# Reading a Nanobody Interface: Lessons from a Thioredoxin-Family Target

The target is a thioredoxin family protein from Actinomycetota.

Target sequence: MRVELPYFDGCPNWQLADQRPRDALIQAGRDDVRVEHRRVTTPEQAQAAGFRGSPTVLVDGRDPFADQDAPVGLSCRVFRTEAGLAGAPTVEQLFRVLS

Starting nanobody, numbered (like the target) sequentially along the chain: QVQLQESGGGLVQAGGSLRLSCAASGRTADIDMMAWFRQTPGKEREFVAAIELPDGETLYADSVKGRLTISRGNAKNTVSLQMNVLKPDDTAVYYCAAIHRRGSQWYEYWGQGTQVTVSS

Modelled complex:
Amino acid sequence: MRVELPYFDGCPNWQLADQRPRDALIQAGRDDVRVEHRRVTTPEQAQAAGFRGSPTVLVDGRDPFADQDAPVGLSCRVFRTEAGLAGAPTVEQLFRVLS
Amino acid sequence: QVQLQESGGGLVQAGGSLRLSCAASGRTADIDMMAWFRQTPGKEREFVAAIELPDGETLYADSVKGRLTISRGNAKNTVSLQMNVLKPDDTAVYYCAAIHRRGSQWYEYWGQGTQVTVSS
């Protein structure tokens, strides 16, 4: 399993996208999985990475939180959670896609 | 492109009240929801409240229920956050966000923030 975290540092929550996937991997017993970070700063980089907004979590090259018609681009995402709105998926949401 | 301008922050005594406002301008036709978040130094931005613009339905974080009220403002594409019985723990930069939904994906634009300081 390969986990990638492309991010755009112009959005406010890019730091959270690092901590939560690591926590989810620990809970899943997958400390063998490395998390790769990539900064995305241009539309060309976004196209090449399949980047559909910040933050993005790719599991084996696919974004499990995106619809297939979601636009590629340098936008800021918000996620619906049980506790309201958040700037990144929760550890629970990530556990479900990483385990 | 959407621009957001917050106002109404300031210094207030514990137990006091403040009313924050946020005005959206630019390409506002597709805004589905407006929200307030807050952030203290060294912590992540915390959800406070949101309002759906078409129907006025509201959503609150548990930590602010009963004290903070989001509502649509008098001017087009304006929302307010009425903050009552303020506590020192409410000290933060308050950010307005405009949210566009497309399917299951939600996208946001952010304002610059307004400082609220609650002194004991």
């Amino acid at each position: 399993m390969r986990v990638e975290l492309p991010y755009f540092d112009g959005c406010p929550n890019w730091q959270l996208a690092d901590q939560r996937p690591r926590d989810a991997l620990i809970q899943a017993g997958r400390d063998d999985v490395r998390v790769e970070h990539r900064r995305v700063t241009t539309p060309e980089q976004a196209q090449a990475a399949g980047f559909r907004g910040s933050p993005t979590v790719l599991v084996d090259g696919r974004d499990p939180f995106a619809d297939q018609d979601a636009p590629v681009g340098l936008s800021c995402r918000v996620f619906r959670t049980e506790a309201g709105l958040a700037g990144a998926p929760t550890v629970e949401q990530l556990f479900r896609v990483l385990s | 492109q959407v621009q957001l301008q917050e106002s109404g922050g300031g210094l207030v005594q514990a137990g006091g009240s403040l009313r924050l406002s946020c005005a959206a301008s630019g390409r506002t036709a597709d805004i589905d929801m407006m929200a307030w978040f807050r952030q203290t130094p060294g912590k992540e931005r915390e959800f406070v409240a949101a309002i759906e613009l078409p129907d006025g339905e509201t959503l609150y974080a548990d930590s602010v229920k009963g004290r903070l009220t989001i509502s649509r403002g008098n001017a087009k594409n304006t929302v307010s956050l009425q903050m009552n019985v303020l506590k020192p723990d409410d000290t933060a930069v308050y950010y307005c966000a405009a949210i566009h939904r497309r399917g299951s994906q939600w996208y946001e634009y952010w304002g610059q923030g307004t400082q609220v300081t609650v002194s004991s």

The structures and binding effects described here are plausible, but all of them were computed and none was measured.

## The middle of CDR3

The first round made a single mutation, Tyr107Leu, in the binder's CDR3. In the starting design, the tyrosine side chain hydrogen-bonded to the backbone of the target's Arg52 and packed against Ser75 and Arg77. Computed for Tyr107Leu: weaker binding to the target. The starting design therefore remained the template, the running best on which each new mutation was made. The model could not place the leucine with confidence. A likely reason for the loss is that leucine has no polar group with which to replace the tyrosine's hydrogen bond.

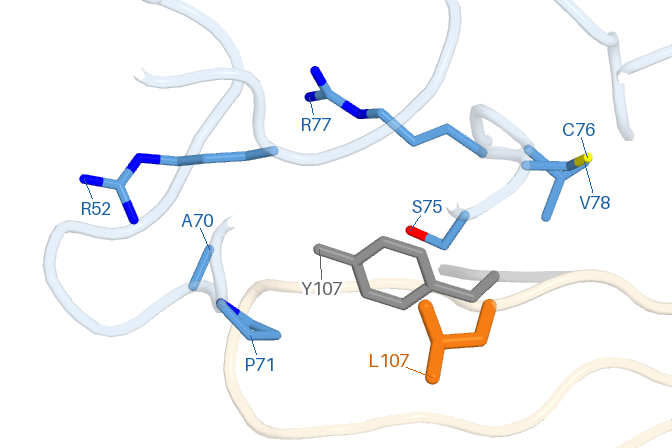
Close-up of Tyr107Leu laid onto the earlier design's pose, with the old side chain in gray, the new one in orange and target residues, including Arg52, Ser75 and Arg77, in blue. Dashes in these pictures mark polar contacts in a single prediction; a bond that most other predictions lack is treated as absent in the text.

The next round turned to a CDR3 neighbor with the mutation Gln105Val. The glutamine had packed against two small target residues, Ala66 and Ala70. The Gln105Val variant showed improved predicted binding to the target, and the mutation was carried forward into the template. Val105 kept both alanine contacts and added one with Arg77. Beside it, the binder's Ser104 side chain now hydrogen-bonded to the backbone of Asp67 instead of its side chain. Valine's nonpolar side chain probably suits the alanines better than glutamine's polar one.

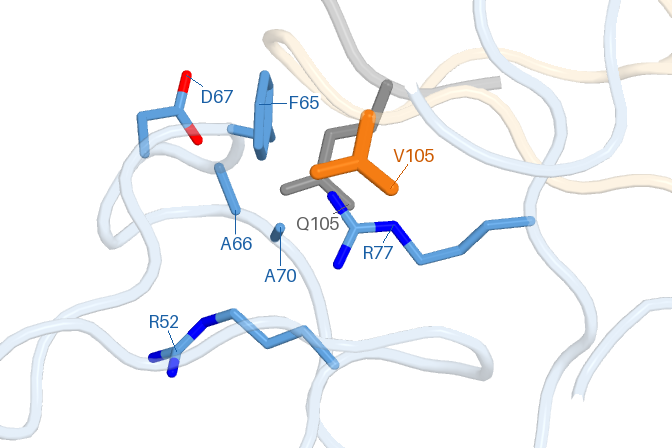
Close-up of Gln105Val near target residues Ala66, Asp67, Ala70 and Arg77.

Two CDR3 mutations then came together: Gly103Glu and Tyr107Phe. Gly103 made only slight contact with the target's Asp67. In this template, Tyr107 hydrogen-bonded to the backbones of Arg52 and Pro71, and packed against Pro71, Ser75 and Arg77. Under Gly103Glu and Tyr107Phe, the interface with the target was predicted to become much weaker, and the template was kept. Neither new side chain could be placed confidently. Glutamate would bring a negative charge close to the negative Asp67, which may have contributed, but this round alone cannot divide the loss between the two mutations.

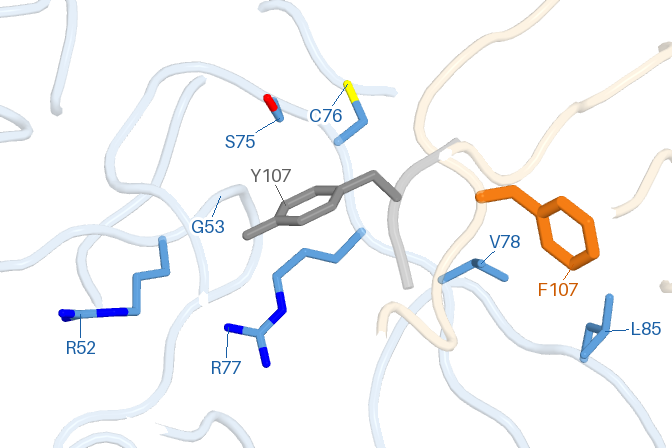
Close-up of Tyr107Phe laid onto the earlier design's pose, near target residues Arg52, Ser75 and Arg77.

## From the edge of CDR3 to its core

Arg102Thr was tested next, at the edge of the CDR3 contact region. The arginine packed against the target's Pro71 and made no other direct contact. Per the model, Arg102Thr probably does not alter affinity for the target, so the template did not change. Thr102 still packed against Pro71, and Ser104 gained a side-chain hydrogen bond to Asp67. Since a neutral residue kept the proline contact, the arginine's charge was probably not important there.

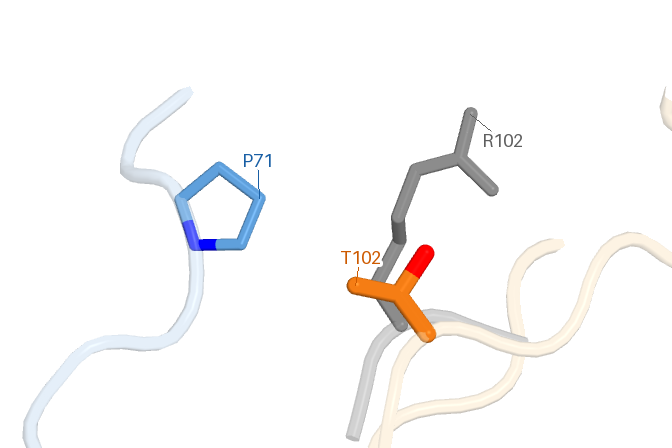
Close-up of Arg102Thr beside the target's Pro71.

The following round replaced a large aromatic residue in the core of CDR3: Trp106Met. The tryptophan packed against the target's Val78, Arg80 and Leu85, while its backbone hydrogen-bonded with the backbone of Val78. The modeled complex suggested that Trp106Met, versus the running best, greatly tightens binding to the target, and methionine entered the template. The backbone pairing with Val78 survived. Met106 packed against Val78, Phe79 and Arg80, and the binder's Leu59 now reached Arg80, although the framework residue Glu44 lost its packing on Leu16. One possible reason is that methionine, slimmer and more flexible than tryptophan, fits this surface more easily while staying hydrophobic.

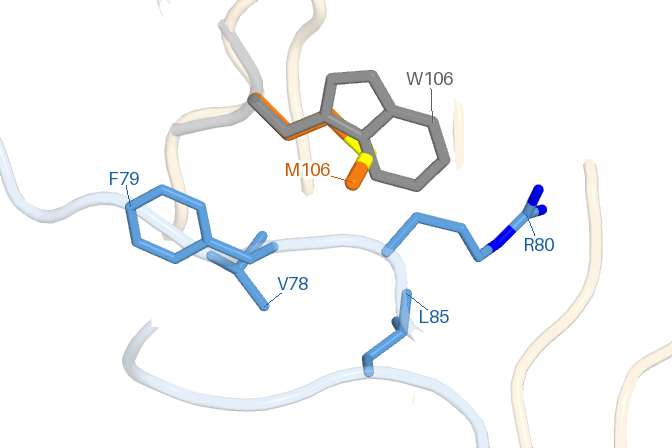
Close-up of Trp106Met near target residues Val78, Phe79, Arg80 and Leu85.

With the new template in place, Tyr107Phe was tried alone. The tyrosine was hydrogen-bonded to the backbones of Arg52 and Pro71, and packed against those two residues as well as Ser75 and Arg77. Binding was evaluated for Tyr107Phe, which was predicted to hurt binding badly; the template kept its tyrosine. The phenylalanine had no confidently modeled position. This is an informative comparison, because phenylalanine keeps the aromatic ring and lacks only the hydroxyl group. The loss therefore probably reflects the missing hydrogen bonds.

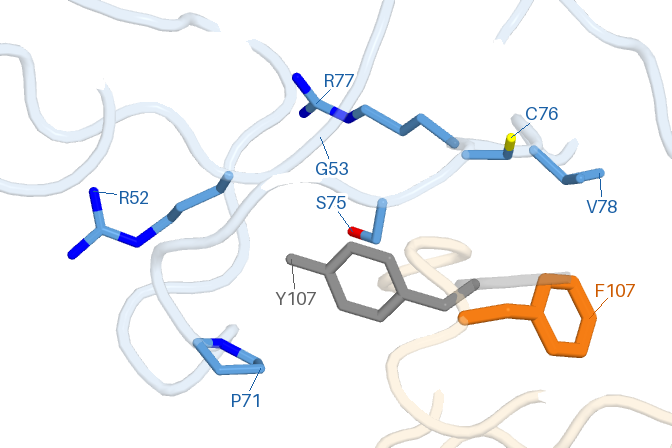
Close-up of Tyr107Phe near target residues Arg52, Pro71, Ser75 and Arg77.

Gly103 was also revisited alone, with the small change Gly103Ala. The glycine lay near Asp67 and Asp69 on the target, with little contact to either. Computed for Gly103Ala: much weaker binding to the target. The template stayed as it was. The alanine could not be placed with confidence, so the contacts offer no direct explanation. Glycine can adopt backbone shapes that other residues disfavor, and the loop may depend on that freedom.

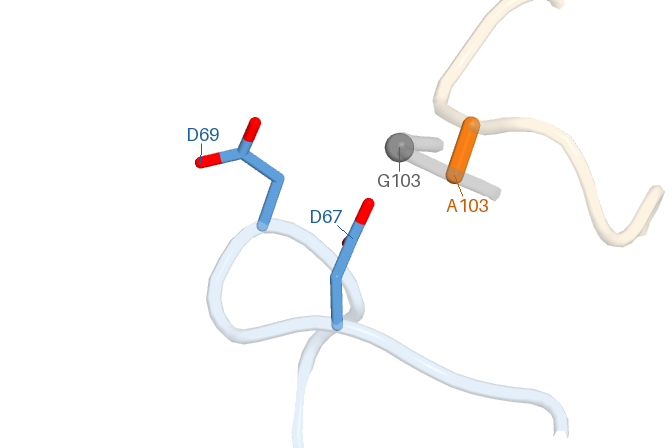
Close-up of Gly103Ala laid onto the earlier design's pose, near target residues Asp67 and Asp69.

## Where CDR2 meets CDR3

The next round paired a CDR2 mutation, Leu59Asp, with Tyr107Phe in CDR3. Leu59 packed against the target's Arg80 and Gly84, and Tyr107 made the hydrogen bonds and packing already described. The Leu59Asp and Tyr107Phe variant showed reduced predicted binding to the target, and neither mutation was kept. Asp59 formed a salt bridge with Arg80. Phe107 retained all of the tyrosine's packing but none of its hydrogen bonds. Elsewhere, Glu44 packed on Leu16, and the Ser104 side chain hydrogen-bonded to the backbone of Phe65. The loss was smaller than for Tyr107Phe alone on the same template, so the aspartate may have offset part of the damage.

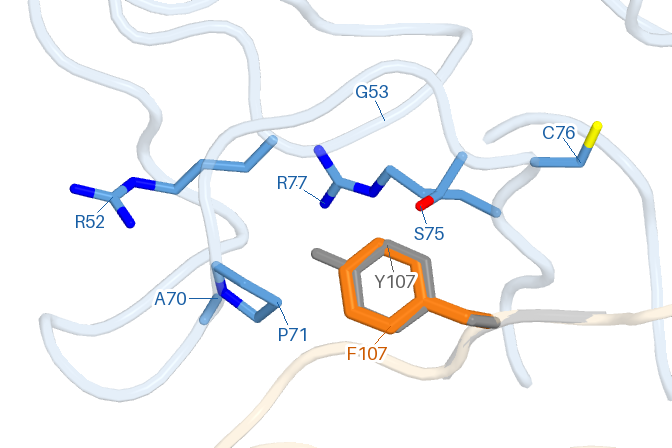
Close-up of Tyr107Phe near target residues Arg52, Pro71, Ser75 and Arg77.

Arg102Met and Tyr107Thr were then introduced together. Arg102 rested on Pro71, while Tyr107 was bonded to the Arg52 and Pro71 backbones and packed across the neighboring surface. Under Arg102Met and Tyr107Thr, the interface with the target was predicted to become much weaker, leaving the template unchanged. Met102 kept the Pro71 contact, but Thr107 touched only Ser75. Ser104 lost its backbone hydrogen bond to Asp67, and Val105 its contact with Ala70, while Glu44 regained Leu16. Threonine is probably too small to cover the tyrosine's surface, although the paired design does not isolate its effect.

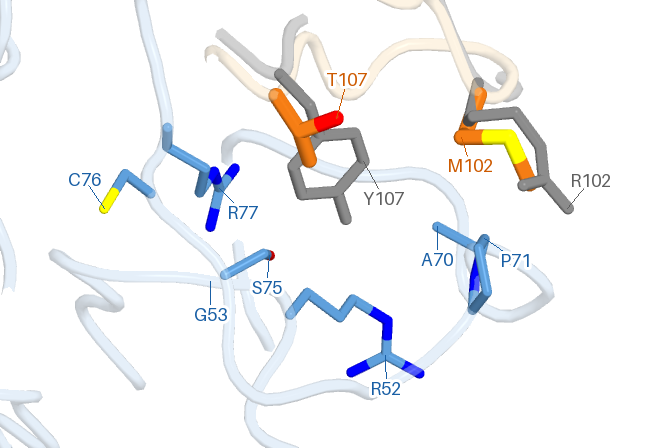
Close-up of Arg102Met and Tyr107Thr near target residues Arg52, Pro71, Ser75 and Arg77.

Ser104His changed a small polar residue in CDR3. Ser104 held Asp67 in two ways: its own backbone hydrogen-bonded to that residue, and its side chain bonded to the aspartate's backbone. Per the model, Ser104His probably lowers affinity for the target, and serine stayed in the template. His104 kept the backbone hydrogen bond, but its side chain bonded to the side chain of Asp67 and packed against it. Glu44 gained packing on Leu16, while Leu59 lost Arg80. The contacts do not clearly explain the result; the larger histidine may simply fit less well.

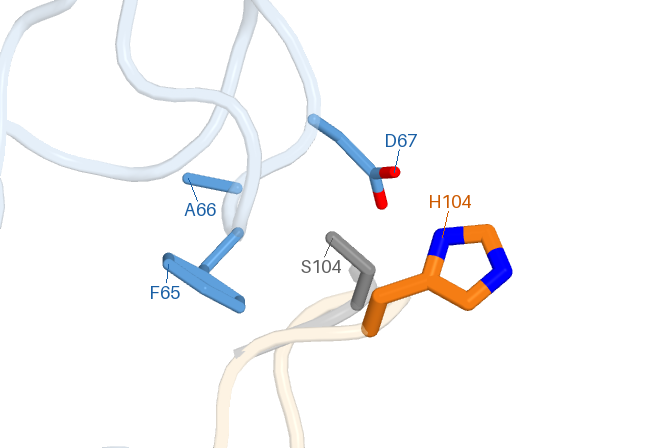
Close-up of Ser104His near target residues Phe65, Ala66 and Asp67.

A CDR2 and a CDR3 position then changed together, through Leu59Arg and Ser104Gly. Leu59 packed against Arg80 and Gly84, and Ser104 kept its two links to Asp67. The modeled complex suggested that Leu59Arg with Ser104Gly, versus the running best, greatly loosens binding to the target. The template was retained. Neither replacement had a confident position. Arg59 would place a positive charge near the target's positive Arg80, a plausible source of repulsion, but glycine also removed the serine side chain, so the blame cannot be assigned.

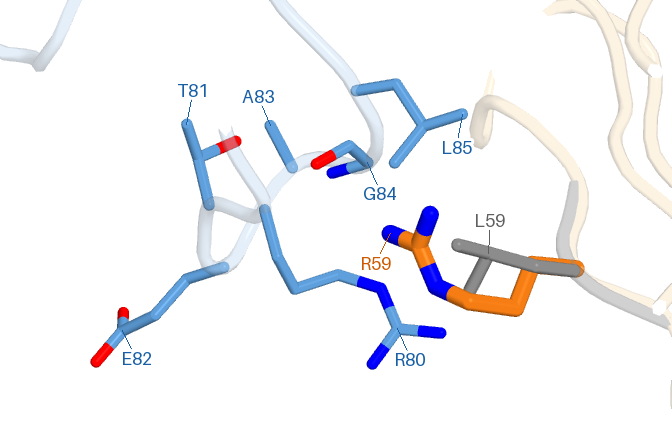
Close-up of Leu59Arg laid onto the earlier design's pose, near target residues Arg80, Gly84 and Leu85.

## The far end of CDR3 and its neighbors

Glu108Arg reversed a charge near the end of CDR3. The glutamate's backbone hydrogen-bonded with the backbone of Cys76, and the residue packed against Cys76, Arg77 and Val78. Binding was evaluated for Glu108Arg, which was predicted to hurt binding severely, and the template remained in place. No confident position was found for Arg108. Placing a positive side chain near the target's Arg77 probably created repulsion.

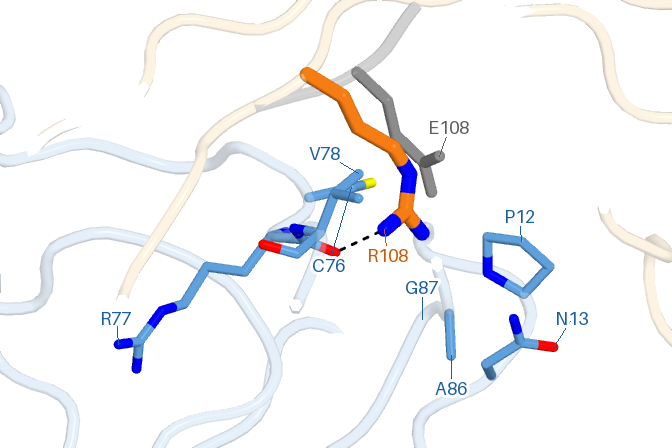
Close-up of Glu108Arg near target residues Cys76, Arg77 and Val78.

Val105Phe and Tyr107Trp brought two large aromatic residues into CDR3. Val105 packed against Ala66, Ala70 and Arg77, and Tyr107 kept its hydrogen bonds to the Arg52 and Pro71 backbones. Computed for Val105Phe with Tyr107Trp: much weaker binding to the target. Both original residues stayed in the template. Neither aromatic replacement was placed with confidence. Phenylalanine may be too bulky beside the alanines, but the tyrosine was lost at the same time, so the two effects remain entangled.

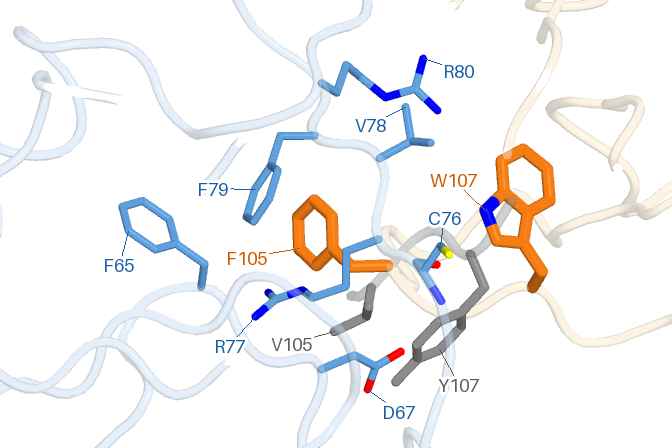
Close-up of Val105Phe and Tyr107Trp near target residues Phe65, Asp67, Cys76 and Arg77.

Gly103Tyr tested a large side chain where the template had none. Gly103 barely met Asp67 and Asp69. The Gly103Tyr variant showed reduced predicted binding to the target, so glycine was kept. Tyr103 did gain packing against Asp69, Ala70 and Pro71, while Leu59 lost its contact with Arg80. More contact did not mean better predicted binding here, perhaps because the loop still needed glycine's flexibility.

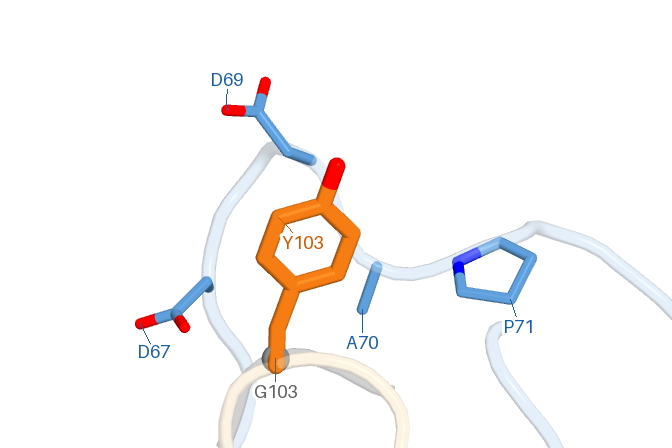
Close-up of Gly103Tyr near target residues Asp67, Asp69, Ala70 and Pro71.

Leu59Asp returned in the next round, now paired with Glu108Ala. Leu59 packed against Arg80 and Gly84; Glu108 paired with the Cys76 backbone and packed against Cys76, Arg77 and Val78. Under Leu59Asp and Glu108Ala, the interface with the target was predicted to become stronger, and both mutations entered the template. Asp59 made only light contact with Arg80 and Gly84. Ala108 kept the backbone pairing but lost the side-chain packing. Meanwhile, Met33 in CDR1 reached Leu85, and the framework residue Trp110 reached Cys76. The smaller alanine may have allowed a closer fit, but the gain belongs to the pair.

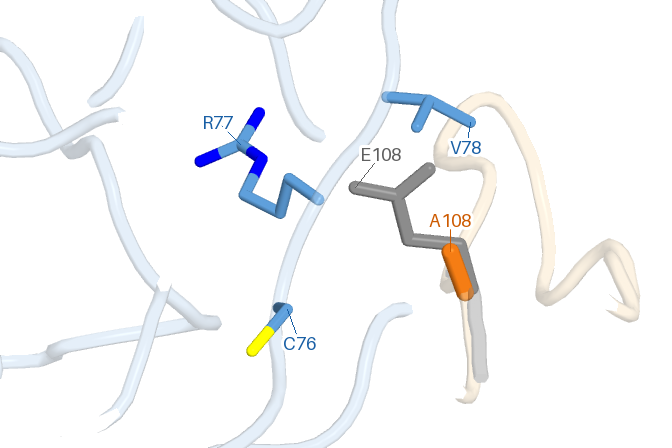
Close-up of Glu108Ala near target residues Cys76, Arg77 and Val78.

Arg102Ile returned to the edge of CDR3, where Arg102 packed against Pro71. Per the model, Arg102Ile probably does not alter affinity for the target, and the template kept its arginine. Ile102 maintained the Pro71 contact, though a salt bridge between the binder's Glu52 and the target's Arg80 disappeared. As with threonine, an uncharged side chain seemed sufficient at this position.

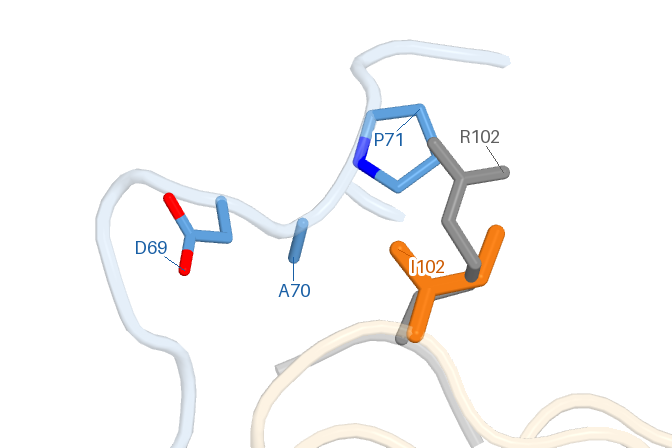
Close-up of Arg102Ile near target residues Asp69, Ala70 and Pro71.

## The assembled interface

The best design overall was the template carrying Leu59Asp, Gln105Val, Trp106Met and Glu108Ala. Its binding was predicted to be much stronger than the starting design's, with moderate confidence in the modeled interface.

Best design: QVQLQESGGGLVQAGGSLRLSCAASGRTADIDMMAWFRQTPGKEREFVAAIELPDGETDYADSVKGRLTISRGNAKNTVSLQMNVLKPDDTAVYYCAAIHRRGSVMYAYWGQGTQVTVSS

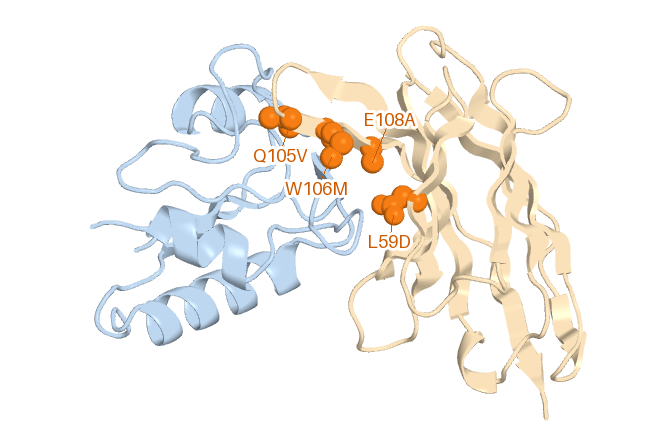
The whole final complex, with the target in pale blue, the binder in pale orange and the side chains that differ from the start shown as orange spheres.

## What this target wants from a binder

The predictions favor a CDR3 that lies along the target's Cys76 to Arg80 strand region and reaches the loops around Arg52 and Asp67 to Pro71. Tyr107 is the clearest requirement: every replacement tried there came with weaker predicted binding, and the loss with phenylalanine alone points to the hydroxyl group. Gly103 should stay glycine, since alanine and tyrosine each lowered predicted binding on their own.

Position 105 favors a compact, nonpolar side chain such as valine beside Ala66 and Ala70. Phenylalanine is a doubtful choice, though it was tested only alongside a change at Tyr107. Position 106 favors a flexible hydrophobic residue, with methionine strongly preferred over tryptophan. Serine is the safer choice at 104: histidine was predicted to be worse, while glycine was tested only in a losing pair.

Charge needs care near Arg77 and Arg80. Arginine at 108 was predicted to be very harmful, whereas alanine was accepted as part of an improved pair. At 59, aspartate appeared in that same pair, but its separate contribution is unknown; arginine is best avoided, with the caution that it too was tested only in combination. Position 102 is more tolerant, as threonine and isoleucine both held the Pro71 contact without changing predicted binding. The broader lesson is to protect the specific hydrogen bonds and the loop's shape first, and only then to seek extra contact.